Designing a minibinder against an Actinomycetes DUF4265 protein

The surface this binder covers combines exposed strand edges with loops rich in alanine, leucine and aromatic residues. It belongs to a DUF4265 domain-containing protein from Actinomycetes, and the binder is a 63-residue minibinder.

Target sequence: MFGGPATALGMGAEVLAPDRVRLPFAPWAALNAAKGDIFRVQRGTDGELWVQEKLEASGYCAIRVVLASDSPLGPLDTGTEVILEKFTALGVTGGGMFGLAVIDVPPEADLYLVRHLLNSGARDGWWDYDELCVTDAWNAAEAP

Starting binder: MSLEQLILLAKAIAGQALYYPRRPGVVRFPVEIRIEPNSDDEVTVTVKQGDETRELTLRERKR

Folding the sequences together gives this model.
């Protein structure tokens, strides 16, 4: 894996039954997966437990935020914490490393304010962001 | 940060793979990940999942 392109993303998850798991946080590279989501899993012939379809959406959104190359928020090695600190007052937590943060946005958060902060940061050259997994409520909360 | 460090960072992000021996709770997502160094200070990470393709660009901070 570390010697070349990866063809799979792995993470720990809470096993709810032999064929289903709950995610403790959003994966950093995969799409359509958020904290708390429940997925069907199937053990493959290789012995690995492979994620299949989502069985239940938690209502969390997963947004990936990456420092812009000339960001005033600082170097990559401390960037993740700086990003996460911007969202703490909004009730949003997350994880990441090296100037990449994936924020886990709870359904009860003020989605307009979260989107506004994301867009303001992108406009001001702080970061770029990507919507890894969003809800209808998120889409309805259009930020200016 | 050097290009080598940017490549290691991209691999860590893309590879979020577990070196932990926790087999019962480890799951895999079926994604294809490609890492391309574009220049001395930039790497592009491409993630393909089903019909979707997303890009993430990692750049060294400029002078």
């Amino acid at each position: 894996m570390f010697g070349g392109p990866a063809t799979a993303l792995g993470m720990g998850a809470e096993v709810l039954a032999p064929d289903r798991v709950r995610l403790p946080f959003a994966p950093w590279a995969a799409l359509n997966a958020a904290k708390g989501d429940i997925f069907r899993v199937q053990r493959g012939t290789d012995g690995e437990l492979w994620v299949q379809e989502k069985l239940e959406a938690s209502g969390y959104c997963a947004i990936r935020v990456v420092l812009a190359s000339d960001s005033p928020l600082g170097p990559l090695d401390t960037g993740t914490e700086v990003i996460l600190e911007k969202f703490t007052a909004l009730g949003v937590t997350g994880g990441g490393m090296f100037g990449l943060a994936v924020i886990d946005v709870p359904p009860e958060a003020d989605l307009y304010l979260v989107r506004h902060l994301l867009n303001s940061g992108a406009r001001d050259g702080w970061w770029d962001y990507d919507e890894l997994c969003v809800t209808d409520a998120w889409n309805a909360a259009e930020a200016p | 940060m050097s290009l080598e460090q940017l490549i290691l960072l991209a691999k860590a992000i893309a590879g979020q793979a577990l070196y932990y021996p926790r087999r019962p709770g480890v799951v895999r997502f079926p994604v294809e990940i490609r890492i391309e160094p574009n220049s001395d200070d930039e790497v592009t990470v491409t993630v393909k999942q089903g019909d979707e393709t997303r890009e993430l660009t990692l750049r060294e901070r400029k002078r």

All structures and binding effects here come from computation rather than measurement. In each round, a script applies mutations to the best design so far, called the template.

Round 1. Is the target predicted to be bound less tightly after L18G+R54K+R61M+K62I? Binder R54 touches target L31 and E131 and forms a salt bridge with D130, while binder R61 meets target G74. The other two lack steady contacts. Result: Yes, weaker binding is predicted. No reliable bound structure emerges, so the cause is unclear.

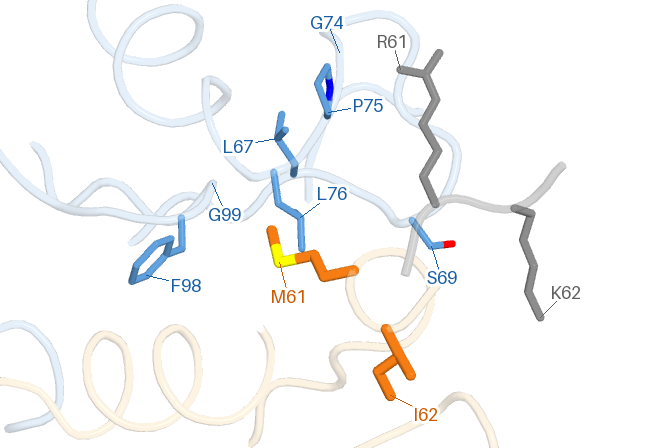
R61M and K62I, overlaid on the template's pose near target S69, G74 and L76, with old side chains gray, new ones orange and target residues blue. Here and below, any dashes link polar atoms that lie close in one sampled model; the text counts only contacts that most of the models share.

Round 2. How does binding fare with I13V+L18M+R54D? Binder I13 rests on target L100, binder L18 has no steady partner, and R54 pairs with target D130. Result: Impaired binding is predicted, with no dependable pose. Aspartate may be repelled by target D130, though its effect is not isolated.

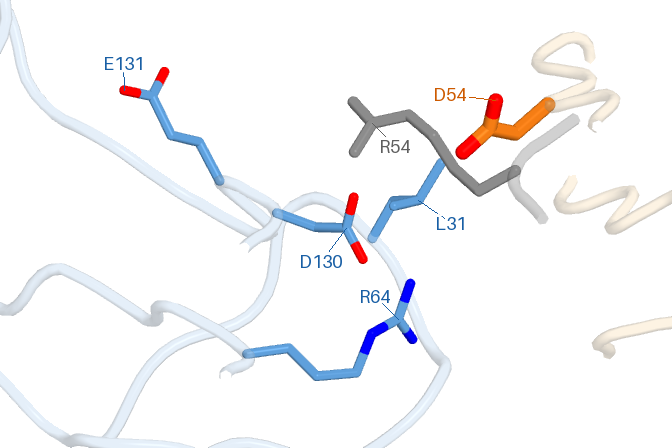
R54D beside target L31, R64, D130 and E131.

Round 3. What's the likely effect of Q16Y+V27T+F29H? Binder Q16 touches target L9 and W28. Binder V27 and F29 hydrogen-bond to the target backbone and sit among its V21, L23, L49 and V51. Result: Likely a large loss in predicted binding. The binder cannot be placed reliably, plausibly because polar side chains suit this oily patch poorly.

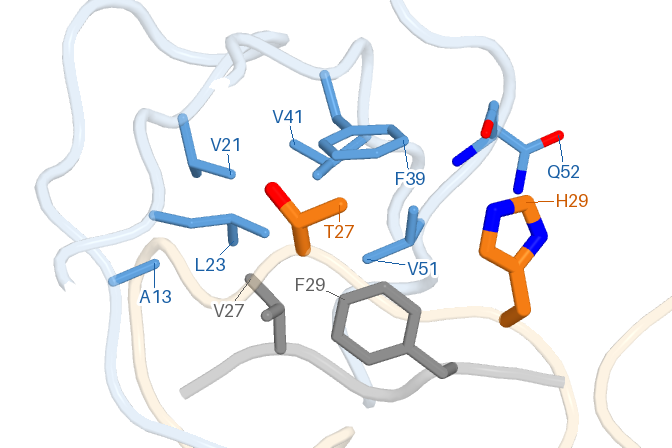
F29H and V27T, overlaid on the template's pose near target V21, L23 and V51.

Round 4. Does G25M+I33F+K62Y retain, exceed or fall short of the template's predicted binding? Binder G25 and I33 make backbone hydrogen bonds with target A13 and A6, respectively; K62 has no steady contact. Result: It is predicted to fall short. Phenylalanine might crowd the interface, but without a trustworthy pose that is a guess.

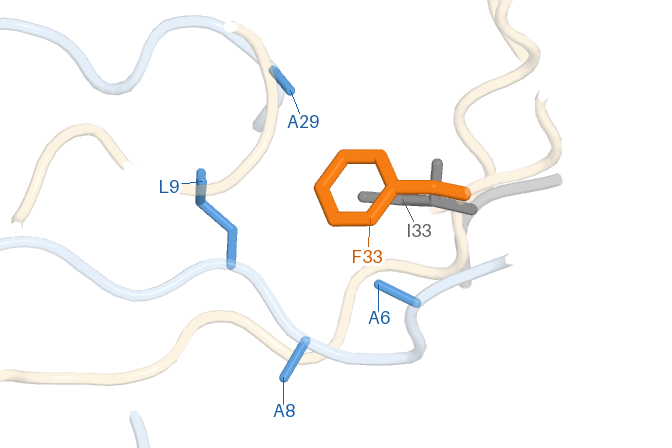
I33F near target A6, A8, L9 and A29.

Round 5. How does R23Y+G25N rate as a change to binding? Binder R23 has no steady partner, and G25 bonds to the backbone of target A13. Result: Beneficial, by prediction, and this becomes the template. Y23 lies against target G12, A13, E14, P24 and F25, while N25 keeps the backbone bond and reaches target V15. The added packing probably helps, though neither mutation is tested alone.

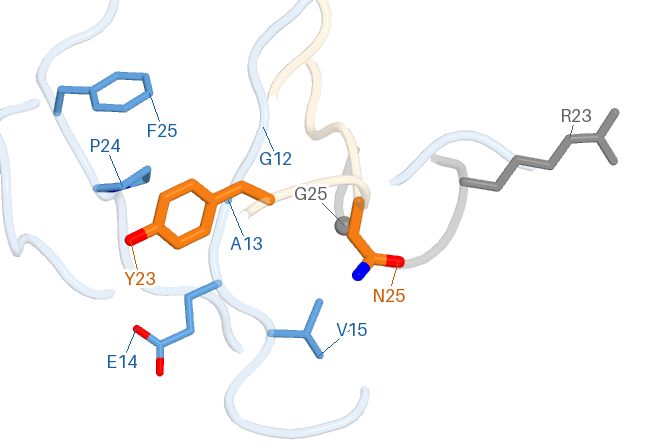
G25N and R23Y against target A13, V15, P24 and F25.

Round 6. Is the target expected to be held less tightly after Y23K+V26E+P37K? Binder Y23 covers the patch around target F25, V26 touches target G10, and P37 meets target F2. Result: Yes, a looser hold is predicted. E26 shifts to target M11 and K37 stays on target F2, but K23 finds no steady partner. Lost aromatic packing is a plausible cause.

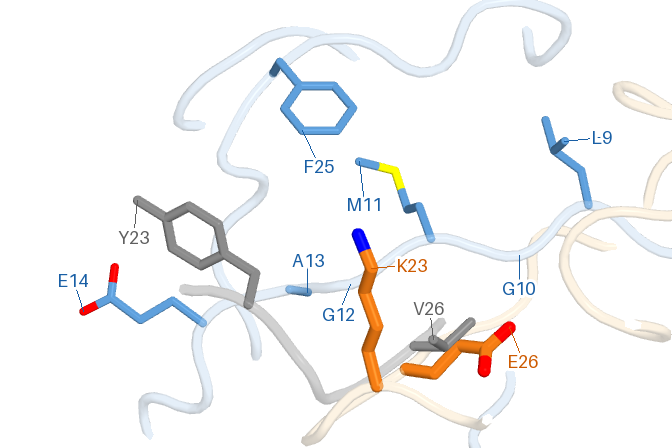
V26E and Y23K near target G10, M11, E14 and F25.

Round 7. What happens to binding with L9A+Q16N+R28L? Binder L9 touches target F98, and Q16 bonds to the backbone of target A26 and W28. Binder R28 lies on target W50 and forms a salt bridge with E48. Result: Essentially unchanged predicted binding, so the template stays. A9 keeps its contact, while N16 loses its bonds. L28 preserves packing and backbone bonds to target L49 and V51, suggesting the salt bridge is dispensable.

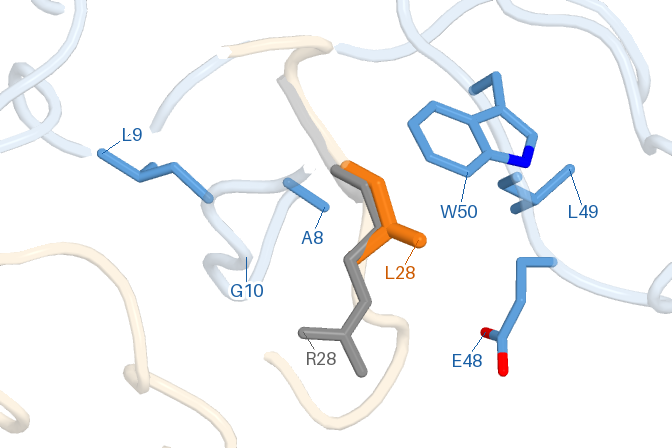
R28L beside target A8, E48 and W50.

Round 8. What should we expect from Y23H+V27A? Binder Y23 leans on target P24 and F25, and V27 nestles among target A13, V21, L49 and V51. Result: A large predicted loss in binding, with no reliable pose. Alanine may underfill the hydrophobic pocket, and the smaller ring at binder position 23 may add to the cost.

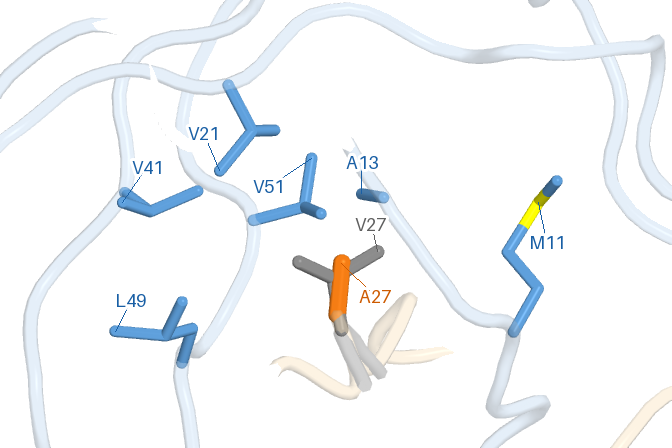
V27A among target A13, V21, L49 and V51.

Round 9. Does R28V+E32R match, beat or trail the template? Binder R28 engages target E48 and W50, while E32 only grazes target A6. Result: It trails in computed binding. V28 keeps the backbone bonds without the salt bridge, and R32 remains peripheral. Binder V27 also loses contact with target V51, so several small losses may add up.

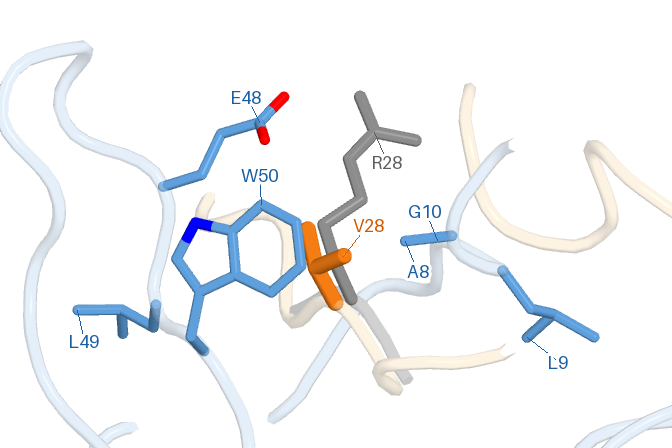
R28V beside target A8, E48 and W50.

Round 10. How should G15F+R28L+V31A+V45L be rated? Binder G15 skims target L9 and G10, R28 pairs with target E48, V31 touches target A8 and A30, and V45 has no steady contact. Result: Predicted to benefit binding, and carried forward. F15 settles on target L9 and G10, L28 retains its backbone bonds, and L45 brushes target A29. New backbone bonds join binder A31 to target T7, and binder A14 and Q16 to target G10. Together these suggest a closer fit.

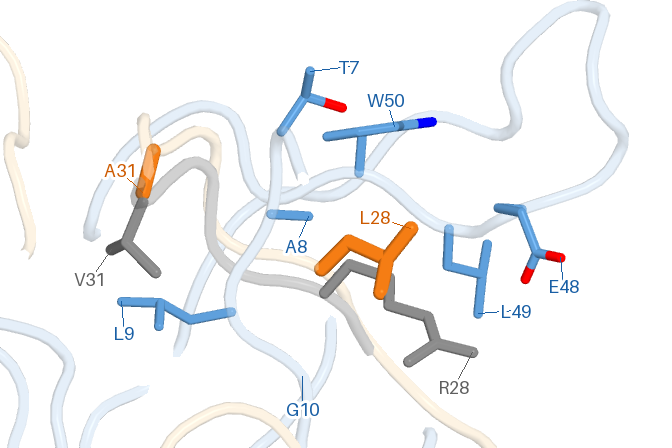
R28L and V31A near target T7, L9, E48 and W50.

Round 11. Will modelled binding loosen after Y23H+E32L+R34A+L56M? Binder Y23 covers the target's F25 patch, and L56 touches target R64 and L100. Binder E32 and R34 make little or no contact. Result: Yes, it is predicted to loosen. L32 gains target F2 and M56 adds target V66, but H23 loses target A13 and E14. Every replacement of Y23 so far accompanies a setback, which suggests that the tyrosine matters.

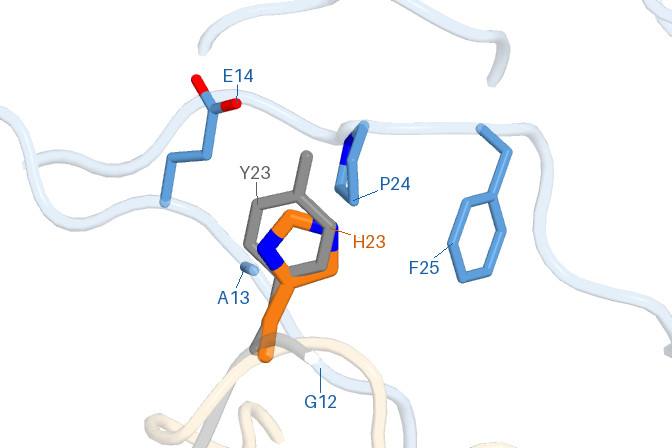
Y23H near target A13, E14, P24 and F25.

Round 12. What is the binding outcome of Q16N+L18P+V26R? Binder Q16 bonds to the backbone of target G10, A26 and W28. Binder L18 lacks a steady partner, and V26 skims target M11, G12 and L49. Result: Improved binding is predicted, giving a new template. N16 keeps the bonds to target A26 and W28, P18 meets target W28 and M97, and R26 forms a salt bridge with target E48. Either the proline packing or the charge pair could contribute.

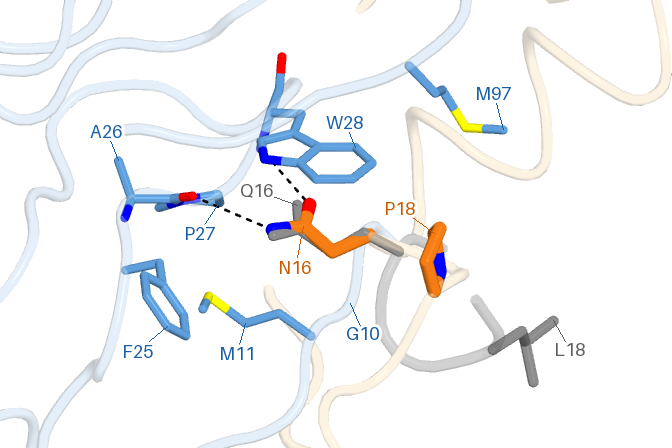
Q16N and L18P near target A26, W28 and M97.

Round 13. What is N16D+A17L+L56Y likely to do? Binder N16 bonds to target A26 and W28, A17 has no steady contact, and L56 rests on target R64 and L100. Result: A large loss in binding is expected. D16 loses the bond to target A26, L17 finds no partner, and Y56 leaves target L100 to bond with A29 and R64. Aspartate lacks the amide's hydrogen-bond donor, and tyrosine may fit poorly where leucine sat.

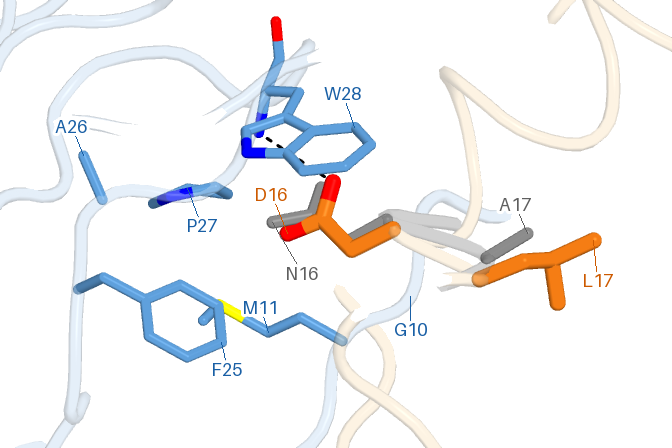
N16D and A17L near target M11, A26 and W28.

Round 14. Does Y19L+L28V+R61M retain, exceed or fall short of the template's computed binding? Binder Y19 has no steady contact, L28 touches target A8, E48 and W50, and R61 bonds to the backbone of target S71 and G74. Result: It retains the predicted binding, and the template stays. V28 keeps leucine's contacts, and M61 lies against target S69, S71 and L76, perhaps offsetting the lost bonds.

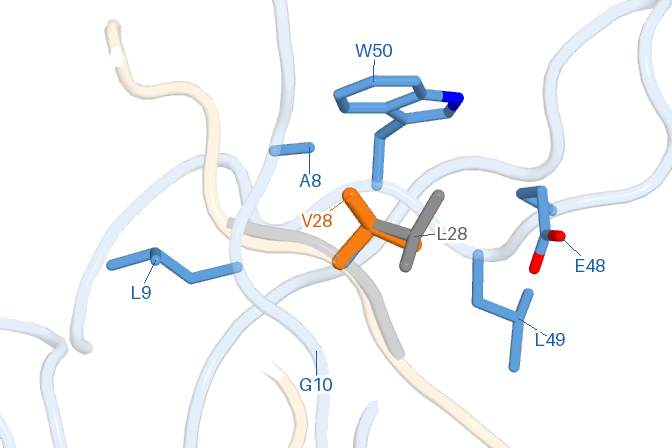
L28V beside target A8, E48 and W50.

Round 15. How does M1I+V47Y+R54F rate? Binder M1, V47 and R54 touch target F98, L9 and L31, respectively. Result: Harmful to predicted binding. Those contacts survive, Y47 adds hydrogen bonds to target A29 and R64, and F54 reaches target D130. However, binder F29 loses target L23, and binder E52 loses its bond to target N32. The new rings may nudge the binder out of place.

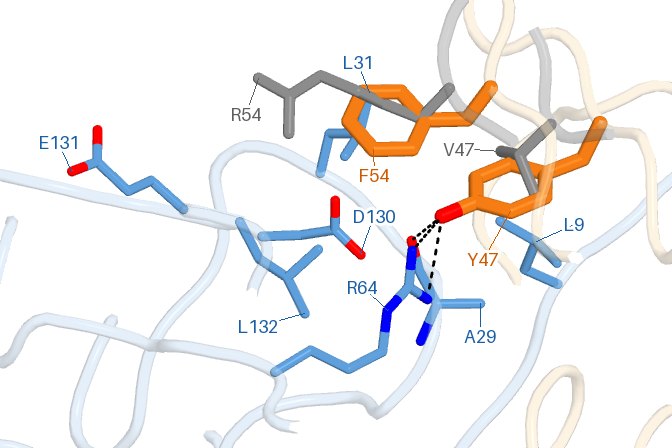
V47Y and R54F near target A29, L31, R64 and D130.

Round 16. Is the target predicted to be bound less tightly after F15W+E55R+K62M? Binder F15 lies on target L9 and G10, E55 grazes target R64 and D130, and K62 has no steady partner. Result: No, about equally tightly as modelled, so the template stays. W15 keeps the packing and bonds to the backbone of target A8, while R55 and M62 make no steady contact. Either ring seems acceptable here.

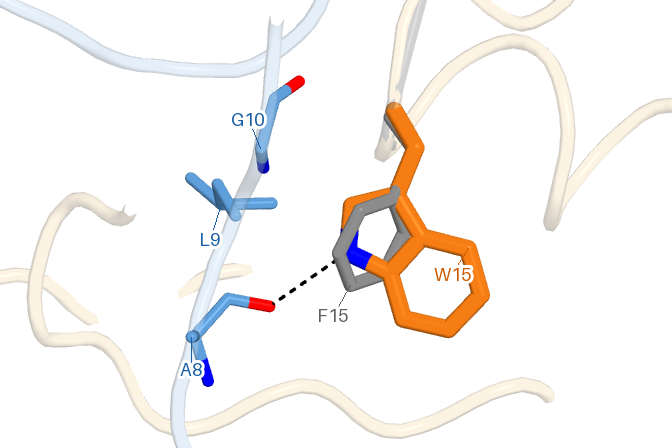
F15W against target A8, L9 and G10.

Round 17. How does binding respond to Y23G+F29G+R59H? Binder Y23 covers target P24 and F25, F29 sits in a pocket including target M11, L23 and V51, and R59 bonds to target S69. Result: Severely impaired binding is predicted, with no dependable pose. Stripping away both aromatic side chains probably removes key packing and loosens the backbone.

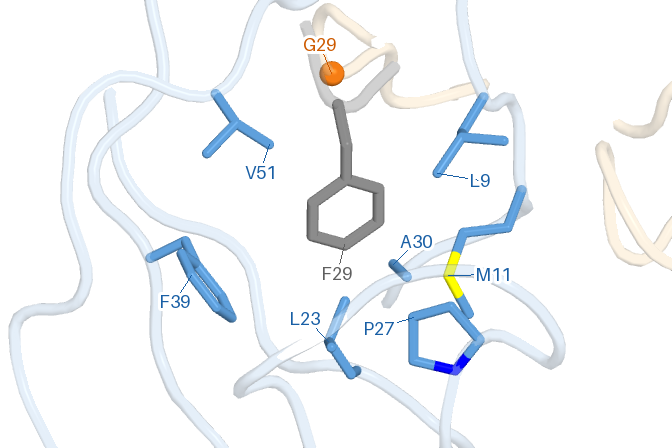
F29G among target M11, L23, F39 and V51.

Round 18. Does L28R+I33V+L56I match, beat or trail the template? Binder L28 touches target A8, E48 and W50, I33 meets target L9, and L56 rests on target R64 and L100. Result: It beats the template in predicted binding and replaces it. R28 takes over the salt bridge to target E48 from binder R26, V33 adds target A8, and I56 keeps leucine's partners. Since the bridge only changes hands, subtle repacking may matter as much as charge.

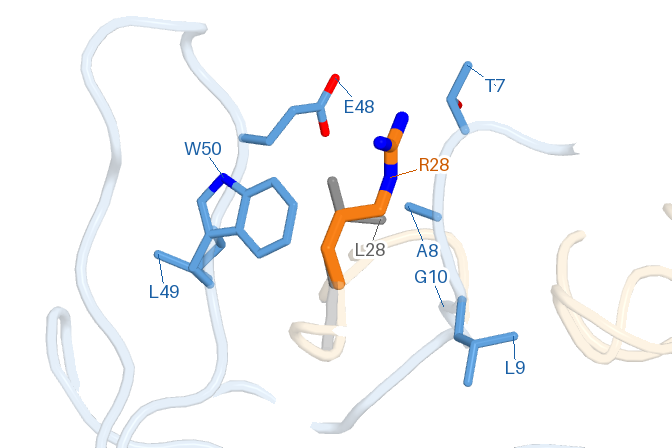
L28R beside target A8, E48 and W50.

The round 18 design is the best overall, with far better predicted binding than the start. It carries G15F+Q16N+L18P+R23Y+G25N+V26R+V31A+I33V+V45L+L56I.

Final binder: MSLEQLILLAKAIAFNAPYYPRYPNRVRFPAEVRIEPNSDDEVTLTVKQGDETREITLRERKR

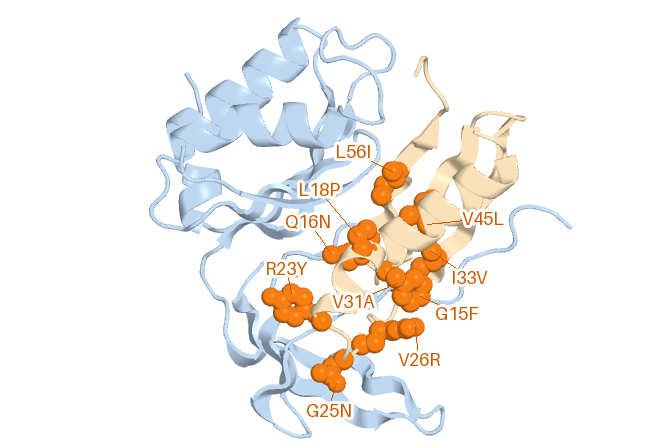
The final complex, with the target pale blue, the binder pale orange and side chains that differ from the start as orange spheres.

What does this target want? The predictions favor a binder whose residues 25 and 27 to 29 pair with the target backbone, with hydrophobic V27 and F29 filling the patch around target V21, L23 and V51. Binder position 28 is more forgiving: arginine can pair with target E48, but leucine and valine preserve the backbone bonds too.

Around that core, the favored binders have tyrosine at 23 against target P24 and F25, an aromatic ring at 15 over target L9 and G10, and an amide at 16 for the backbone of target A26 and W28. Proline suits binder position 18, and leucine or isoleucine at 56 covers target L100.

Because mutations come in groups, these preferences are inferences. The predictions argue against shrinking binder V27 or F29 or making them polar, replacing Y23, placing aspartate at 16 or 54, and adding aromatic bulk at 33, 47, 54 or 56.